# Fitting a minibinder to a metallo-beta-lactamase superfamily protein

How can a small protein cover a surface where oily side chains lie among acidic and basic ones? It has to bury the nonpolar parts while leaving the charged groups either a partner or access to water. This site, built from helices, loops and short stretches of strand, poses that problem on a metallo-beta-lactamase superfamily protein from Alteribacillus bidgolensis. The sequence used may be just one domain of the protein.

Target sequence: MKKTTLSSSLKNENLINGLSGWKIIEMPGHAKTHVSMLREEDGCFIGGDHILGHVSSNAIIEAPYPGEKNRSRSLLQYREALEKCTHLPIDKVHPGHGETVINVNDLINSRLKDQEARAEQLLNLLKKHGTKDCYQICALFFKEVVDIQPDLTMSEILGHLDLLEEKNLLSVTVQKNKLYYSA

Starting minibinder, 70 residues: MTKKEIIEELMDLLEQLLQIGFGDDEEDYQLRSDVVSAIINVAKKDIGGNSYEDPIKIIKEVKEYLKKKQ

Modelled complex:
């Protein structure tokens, strides 16, 4: 005898017909077509590539969502997704690429800690050197790498500036349409 | 313009483009893609190399576009 509750449950944390025992987990900040699934019975988690695989910093090219005036804050959204995962009963993650991840919460906490440590380094750099634009920060933090991989270094810096701004540790000013950052 | 000056200018312009909201304007997407490509090409090649787009031309185009949006 099958109950009908599954057919009415197509929202976040709901079961899908044909995938009994699995819940759909929607993550902030990713493309809306990227969802994960959790089987709470044993903590099996599928679709964690964007969370537990390599996630480069902010996507520089990613446009704001319709109606938004500012760029996406991809590092903050990624951190929100990581923190959401720490409150789920996840035991192992099956990414689309690479090996199964077992120590999920340790990995998540390590990534959050590394991001905060990098933001603290950036804050100290700004306190030492004063007000700077994005290129100058990239050059101070990454030296000549900014001229070799300017897209990657810019993405890293913008993401961690967003983290400092969220913590109310950063001032942003505009002069002649150019953004400047100070601690 | 030196290589460093071009990269700095392109980063500034990209940051300004990233602040423009996503509407129905496909031109915004193309310009952002063009700037990112220009940054990468300048970093990997000498200025004035065999790039598909001249980085000085791209800077000029983006500046004109941003003026229209103000």
């Amino acid at each position: 005898m099958k109950k009908t509750t599954l057919s009415s449950s197509l929202k976040n944390e709901n079961l899908i017909n044909g995938l009994s025992g699995w819940k759909i987990i929607e993550m902030p900040g990713h493309a809306k077509t990227h969802v994960s699934m959790l089987r709470e019975e044993d903590g099996c988690f599928i679709g964690g590539d964007h969370i537990l695989g390599h996630v480069s910093s902010n996507a520089i090219i990613e446009a704001p969502y319709p109606g938004e005036k500012n760029r996406s804050r991809s590092l903050l959204q990624y951190r929100e997704a990581l923190e959401k995962c720490t409150h789920l009963p996840i035991d192992k993650v099956h990414p689309g690429h690479g090996e199964t991840v077992i120590n999920v919460n340790d990995l998540i906490n390590s990534r959050l800690k590394d991001q905060e440590a990098r933001a603290e380094q950036l804050l100290n750099l700004l306190k030492k050197h004063g007000t700077k634009d994005c290129y100058q920060i990239c050059a101070l933090f990454f030296k000549e790498v900014v001229d070799i991989q300017p897209d990657l270094t810019m993405s890293e810096i913008l993401g961690h500036l967003d983290l400092l701004e969220e913590k109310n540790l950063l001032s942003v000013t505009v002069q002649k349409n150019k953004l400047y950052y100070s601690a | 313009m030196t290589k460093k000056e071009i990269i700095e200018e392109l980063m500034d312009l990209l940051e300004q483009l990233l602040q423009i909201g996503f509407g129905d304007d496909e031109e915004d997407y193309q310009l952002r893609s063009d700037v990112v490509s220009a940054i990468i090409n300048v970093a990997k090649k000498d200025i004035g190399g065999n790039s598909y787009e001249d980085p000085i031309k791209i800077i000029k185009e983006v500046k004109e576009y941003l003026k229209k949006k103000q």

All structures and binding effects here are a prediction model's plausible guesses, not measurements. Each candidate is made from the working design, the best so far, and is compared with it. Mutations are always in the binder.

## 1. R32E

What follows from reversing a charge in helix 2 with R32E? Predicted binding stays about the same. The arginine rests against the target's A63, and the glutamate keeps that contact while adding a hydrogen bond to the A63 backbone. The new bond brings no clear gain, perhaps because water serves these polar groups equally well. R32 stays.

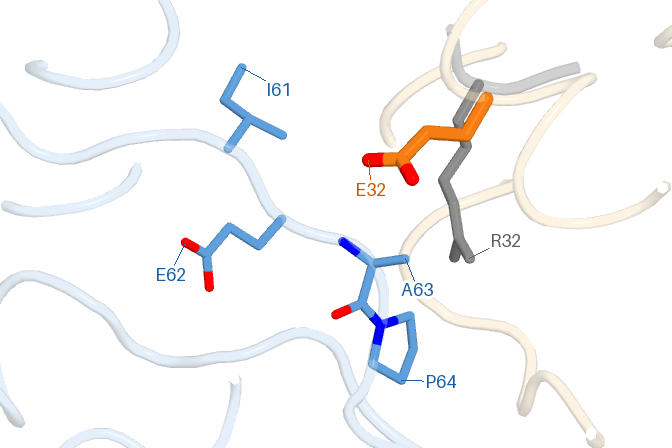
R32E beside target residues I61, E62, A63 and P64, with the old side chain gray, the new one orange and the target's residues blue. Throughout, dashed lines are the polar contacts of just the one model drawn; the description keeps to bonds found in a majority of the models.

## 2. I7A and M11A

How does helix 1 respond to I7A with M11A? The pair is predicted to diminish binding sharply. In the working design both residues lie against the target's Y135 and P150, with I7 also reaching D147 and M11 reaching V146 and M154. With two alanines, the model cannot place the binder reliably. Lost nonpolar bulk is the likely cause, though the blame cannot be divided. Neither mutation is kept.

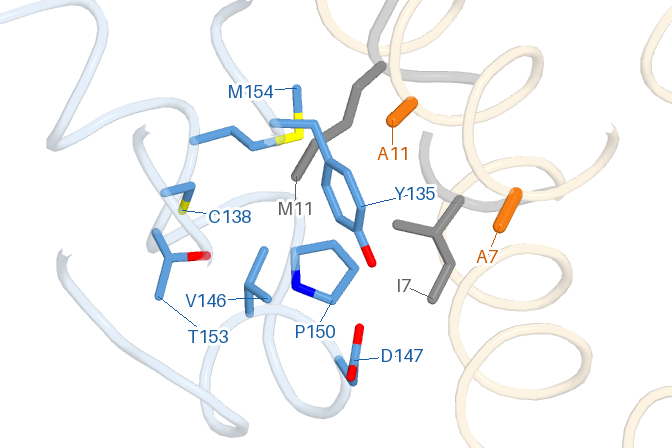
I7A and M11A with target residues Y135, V146, D147, P150 and M154.

## 3. Q16L and L18Y

What do Q16L and L18Y do near the end of helix 1? This candidate is far less likely to bind, by the model. The original Q16 touches the target's N177, and L18 leans on its R71. One mutation removes a polar amide and the other introduces a broad aromatic ring. No dependable arrangement of the complex emerges to show which matters, and both are discarded.

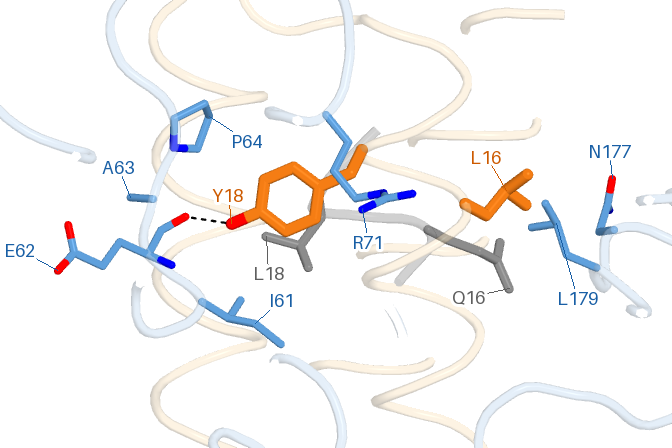
Q16L and L18Y with target residues including P64, R71, N177 and L179.

## 4. L18R

What about changing position 18 alone, with L18R? The mutation is expected to reduce affinity. Leucine lies against the target's R71, whereas the arginine meets its T100, with the binder docked differently. A positive side chain may be unwelcome beside R71, or the spot may simply suit leucine's shape. L18 remains.

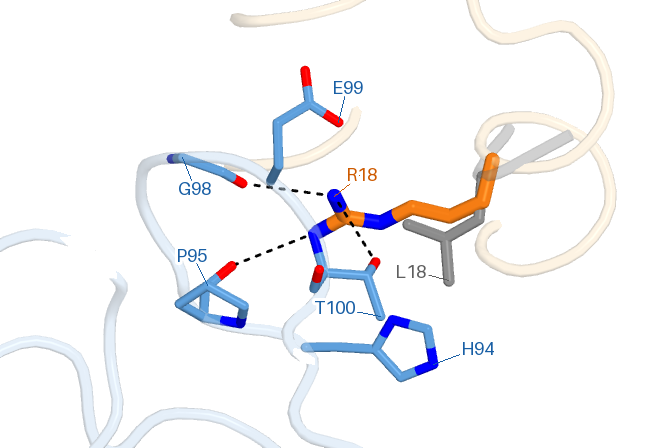
L18R in superimposed binders, with target residues H94, P95, G98, E99 and T100.

## 5. K44R

Does K44R, in helix 2, make a difference? The model sees essentially no change in binding. Neither side chain holds a consistent contact with the target, and the positive charge is preserved, so there is little to gain or lose. The working design keeps K44.

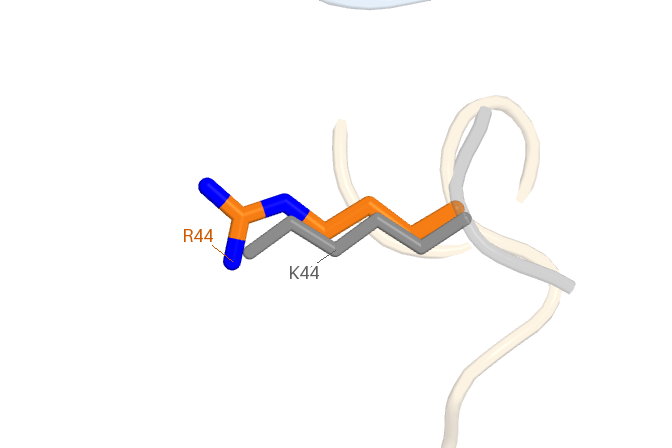
K44R, with no target residue near enough to be drawn.

## 6. I40V

What is the effect of shortening a helix 2 side chain with I40V? Expected affinity is about level. Valine sits against the target's D151 just as isoleucine does, suggesting that the extra carbon matters little. Elsewhere, the binder's K3 gains a hydrogen bond to the backbone of target D147, and its R32 meets target P64, without evident benefit. I40 is retained.

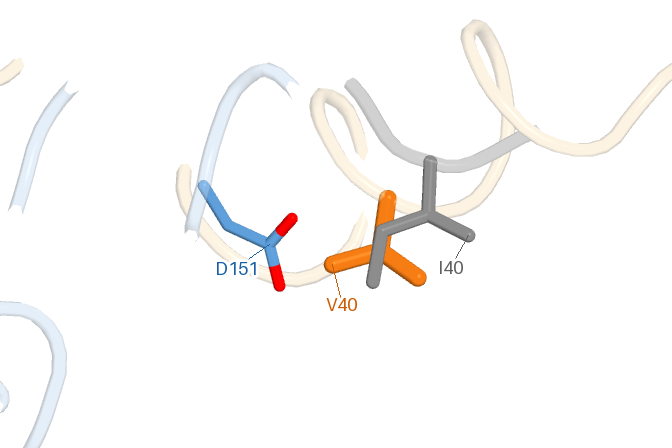
I40V next to target residue D151.

## 7. M11G

How does the binder fare with M11G in helix 1? The mutation is computed to be strongly unfavorable. Methionine fits among the target's Y135, V146, P150 and M154, and with glycine the model finds no convincing way to dock the binder. Glycine probably leaves that nonpolar space empty and may also loosen the helix. A change at position 11 alone is thus enough to undo the predicted complex, and M11 stays.

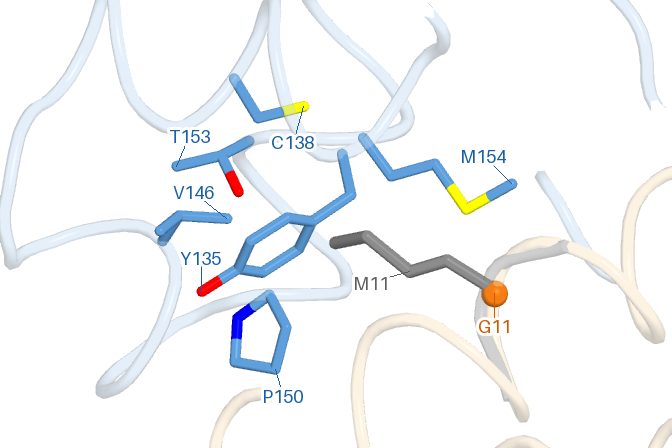
M11G overlaid on the working design's pose, with target residues Y135, C138, V146, P150, T153 and M154.

## 8. L14H

What happens when L14H puts a polar ring in helix 1? The candidate is about as good a predicted binder as the working design. Leucine contacts the target's I60 and M154, while histidine contacts I61 and M154, so a ring can apparently fill this space too. The binder's K4 gains contact with target Y135, but its E8 loses a salt bridge to target K178 and its Y29 leaves target A63. The mutation is not adopted.

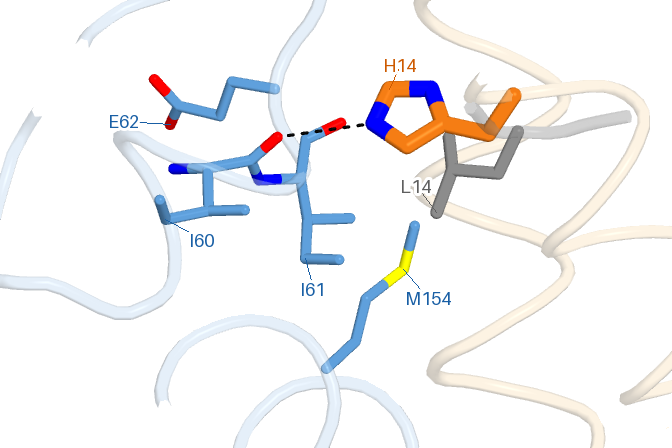
L14H with target residues I60, I61, E62 and M154.

## 9. M11Y and I39W

What comes of adding an aromatic ring to each helix with M11Y and I39W? Together they are expected to reduce affinity greatly. M11 and I39 both press on the target's P150, and their replacements leave the binder's position uncertain. Large, rigid rings may crowd a space that the original side chains fit, although either mutation could be responsible. Both are dropped.

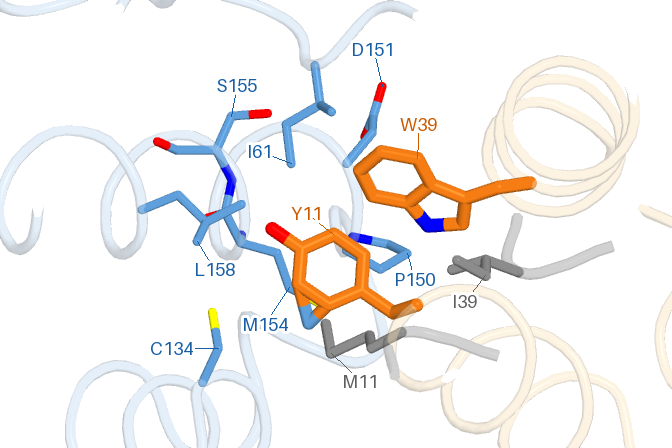
M11Y and I39W with target residues including I61, C134, P150, D151 and M154.

## 10. F22L and V36I

How do F22L in the loop and V36I in helix 2 play out? Binding is predicted to be largely unchanged. F22 lies on the target's A63 and P64, while leucine only grazes E68. V36 touches the target's I61, while isoleucine finds no lasting partner. The contacts do not explain why these losses cost so little. The working design is unaltered.

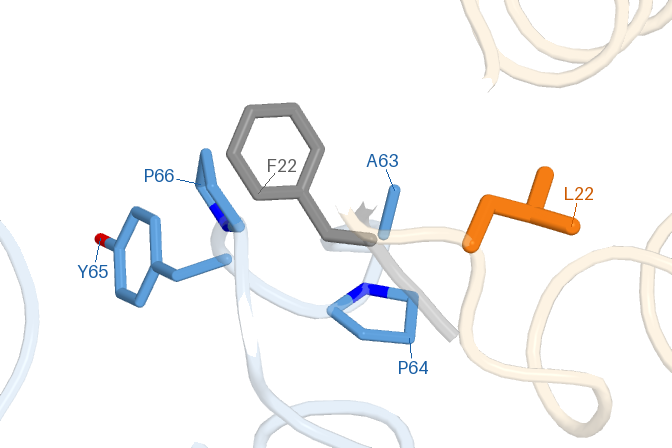
F22L with target residues A63, P64, Y65 and P66.

## 11. K4E and A43E

What results from placing a glutamate in each helix with K4E and A43E? The candidate is a poorer predicted binder. K4 forms a salt bridge with the target's D147, which E4 cannot. A43 sits on the target's I148 and P150, whereas E43 brings its negative charge up against D147. The binder shifts, gaining some contacts around target P150, C134 and M154 but losing others at L179, N177 and R71. Both mutations plausibly make D147 a worse neighbor, and neither is kept.

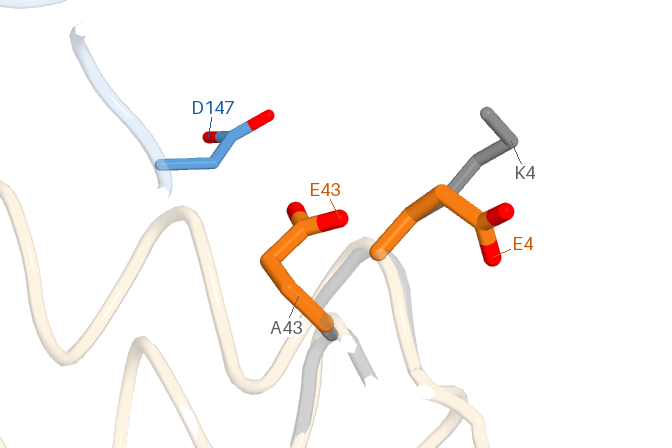
K4E and A43E in superimposed binders, with target residue D147.

## 12. G21P

What does G21P do in the loop after helix 1? It is predicted to boost binding. Glycine only brushes the target's E68 and K69, and proline is similarly light on K69 and N70. Next door, however, the binder's F22 gains a backbone-to-backbone hydrogen bond with target K69. Proline restricts the chain and may hold the loop in a shape suited to that bond. The gain comes despite the binder's E8 losing its salt bridge to target K178 and its R32 leaving target A63. G21P enters the working design.

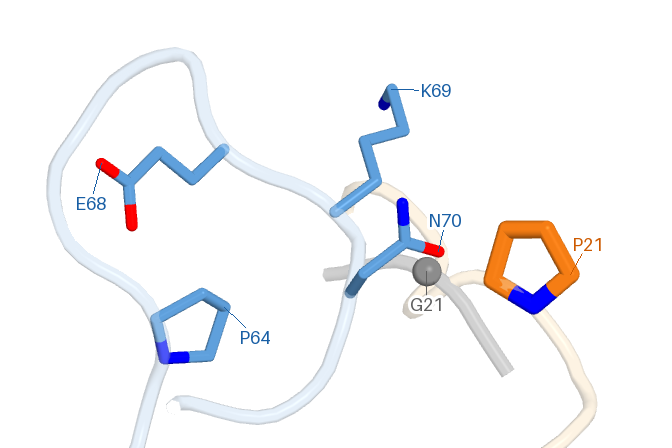
G21P with target residues P64, E68, K69 and N70.

## 13. E8R and A43G

How does the design respond to E8R in helix 1 with A43G in helix 2? The pair is expected to enhance affinity. E8 lies on the target's Y135, close to the like charge of D133. R8 forms a salt bridge with D133 and rests on Y135 and Q136, though it is now near the positive K178. G43 only skims target D147, I148 and P150.

The binder's K3 also gains a hydrogen bond to the target's D147 backbone, and I39 meets target D151. Binder M11 trades C138 and V146 for P150, and binder E15 leaves L179. Turning repulsion into attraction at D133 is an appealing explanation, but the glycine may contribute too. Both mutations are carried forward.

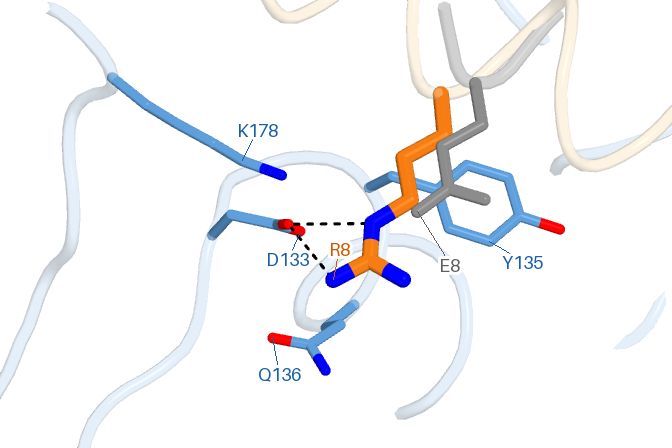
E8R with target residues D133, Y135, Q136 and K178.

## 14. M11I and R32T

What is the result of introducing branched side chains with M11I and R32T? This candidate is less likely to bind, by the model. Isoleucine keeps the target's Y135 and M154 but exchanges P150 for C134. R32 hardly reaches the target's I61, while threonine settles on A63, and the binder's F22 loses target R71. Given the earlier results at both positions, the loss of methionine's flexible reach is a reasonable but unproven suspect. Both mutations are set aside.

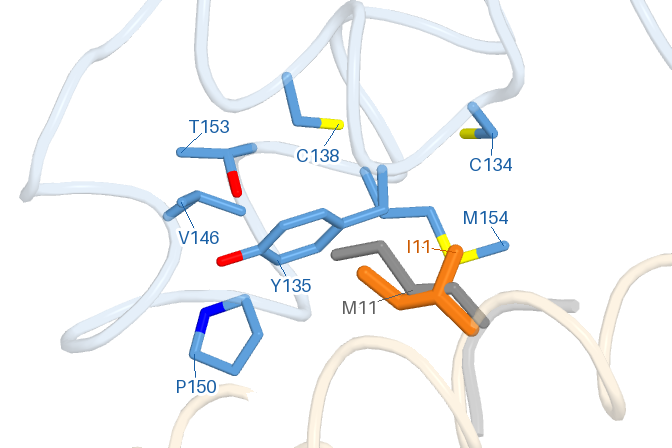
M11I with target residues including C134, Y135, P150 and M154.

## 15. L18I and V36I

What about an isoleucine in each helix, through L18I and V36I? The combination is computed to be unfavorable. I18 still touches the target's R71, as leucine does, but the binder's F22 loses its own contact with R71. V36 meets target I60 and I61, whereas I36 meets only I61. Branching nearer the backbone at position 18 may disturb the fit around R71, although this pair alone cannot establish that. Neither is adopted.

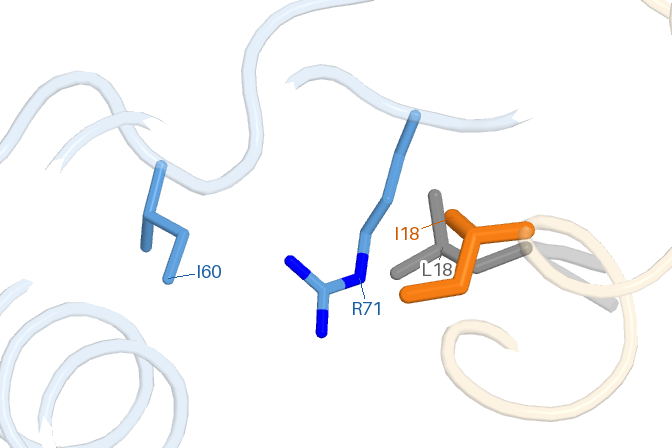
L18I with target residues I60 and R71.

## 16. K44R

How does K44R behave in the current working design? Predicted affinity hardly moves. Lysine now brushes the target's I148, and arginine forms a salt bridge with its D151. A charge pair at the edge of an interface may earn little because it competes with water. K44 stays.

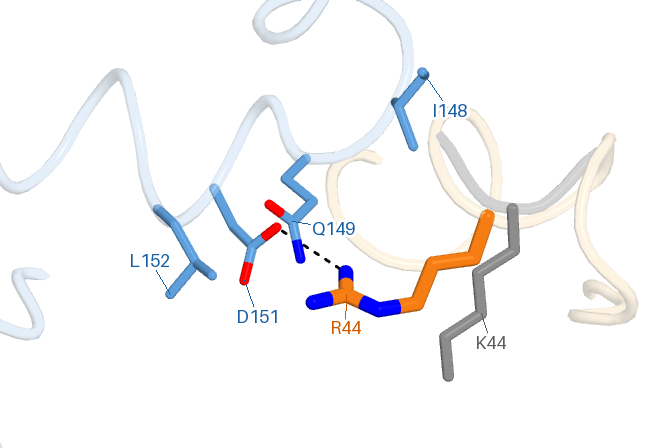
K44R with target residues I148, Q149, D151 and L152.

## 17. V36I

What does V36I do by itself? It is computed to be roughly neutral, and it is not kept. Isoleucine again holds the target's I61 and gives up I60. Since that change is tolerated alone, L18I is the likelier source of the decline in candidate 15.

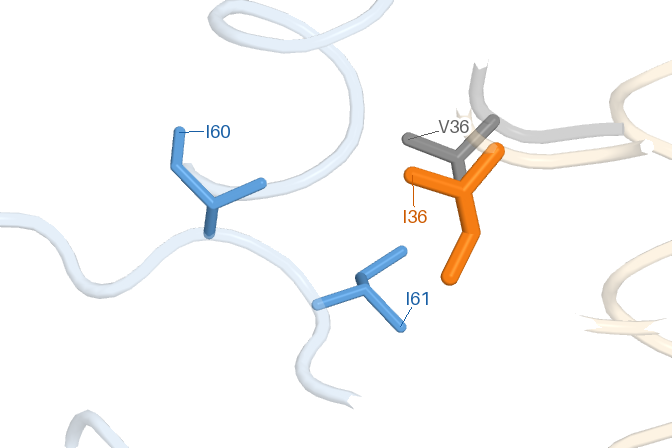
V36I with target residues I60 and I61.

## 18. Q19M

What follows from exchanging an amide for a thioether with Q19M in helix 1? The candidate is about equally likely to bind, by the model. Both side chains lie against the target's L179, so the greasier methionine seems to add little to what glutamine's carbons supply. Q19 remains.

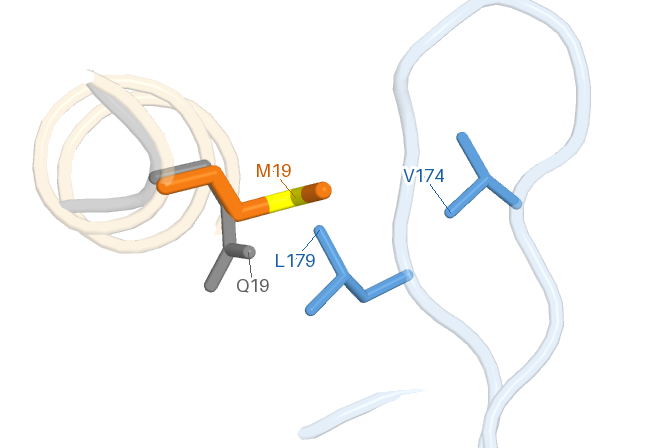
Q19M with target residues V174 and L179.

## What this target wants from a binder

The best design overall carries E8R, G21P and A43G. It is a far better predicted binder than the starting design, and the model is confident in its interface.

Final sequence: MTKKEIIRELMDLLEQLLQIPFGDDEEDYQLRSDVVSAIINVGKKDIGGNSYEDPIKIIKEVKEYLKKKQ

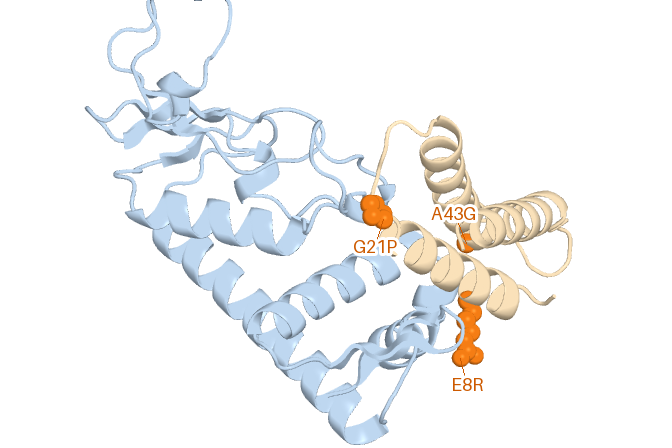
The whole final complex, with the target pale blue, the binder pale orange and the side chains that differ from the start shown as orange spheres.

The predictions favor a nonpolar core on helix 1, with binder I7 and M11 covering the target's Y135 and P150, and M11 and L14 meeting its M154. Position 11 appears to need methionine's length and flexibility, since every candidate that replaces it fares worse, though only glycine is tested alone. Leucine is likewise preferred at position 18, against target R71. In the loop, the model favors proline at 21, with F22 bonded to the backbone of target K69.

Around the core, the favored designs set positive side chains beside the target's acids, with K4 at D147 and, in the best design, R8 at D133. They keep position 43 small and uncharged. Binder E15 hydrogen-bonds to target Y181 and I39 rests on target P150, but neither is tested individually. Positions 14, 19, 32, 36, 40 and 44 each accept a substitution with little predicted effect.

The predictions argue against stripping bulk from the core, crowding it with aromatic rings, replacing L18 or bringing negative charge toward target D147. They also give little reason to pursue an extra polar contact at the edge for its own sake.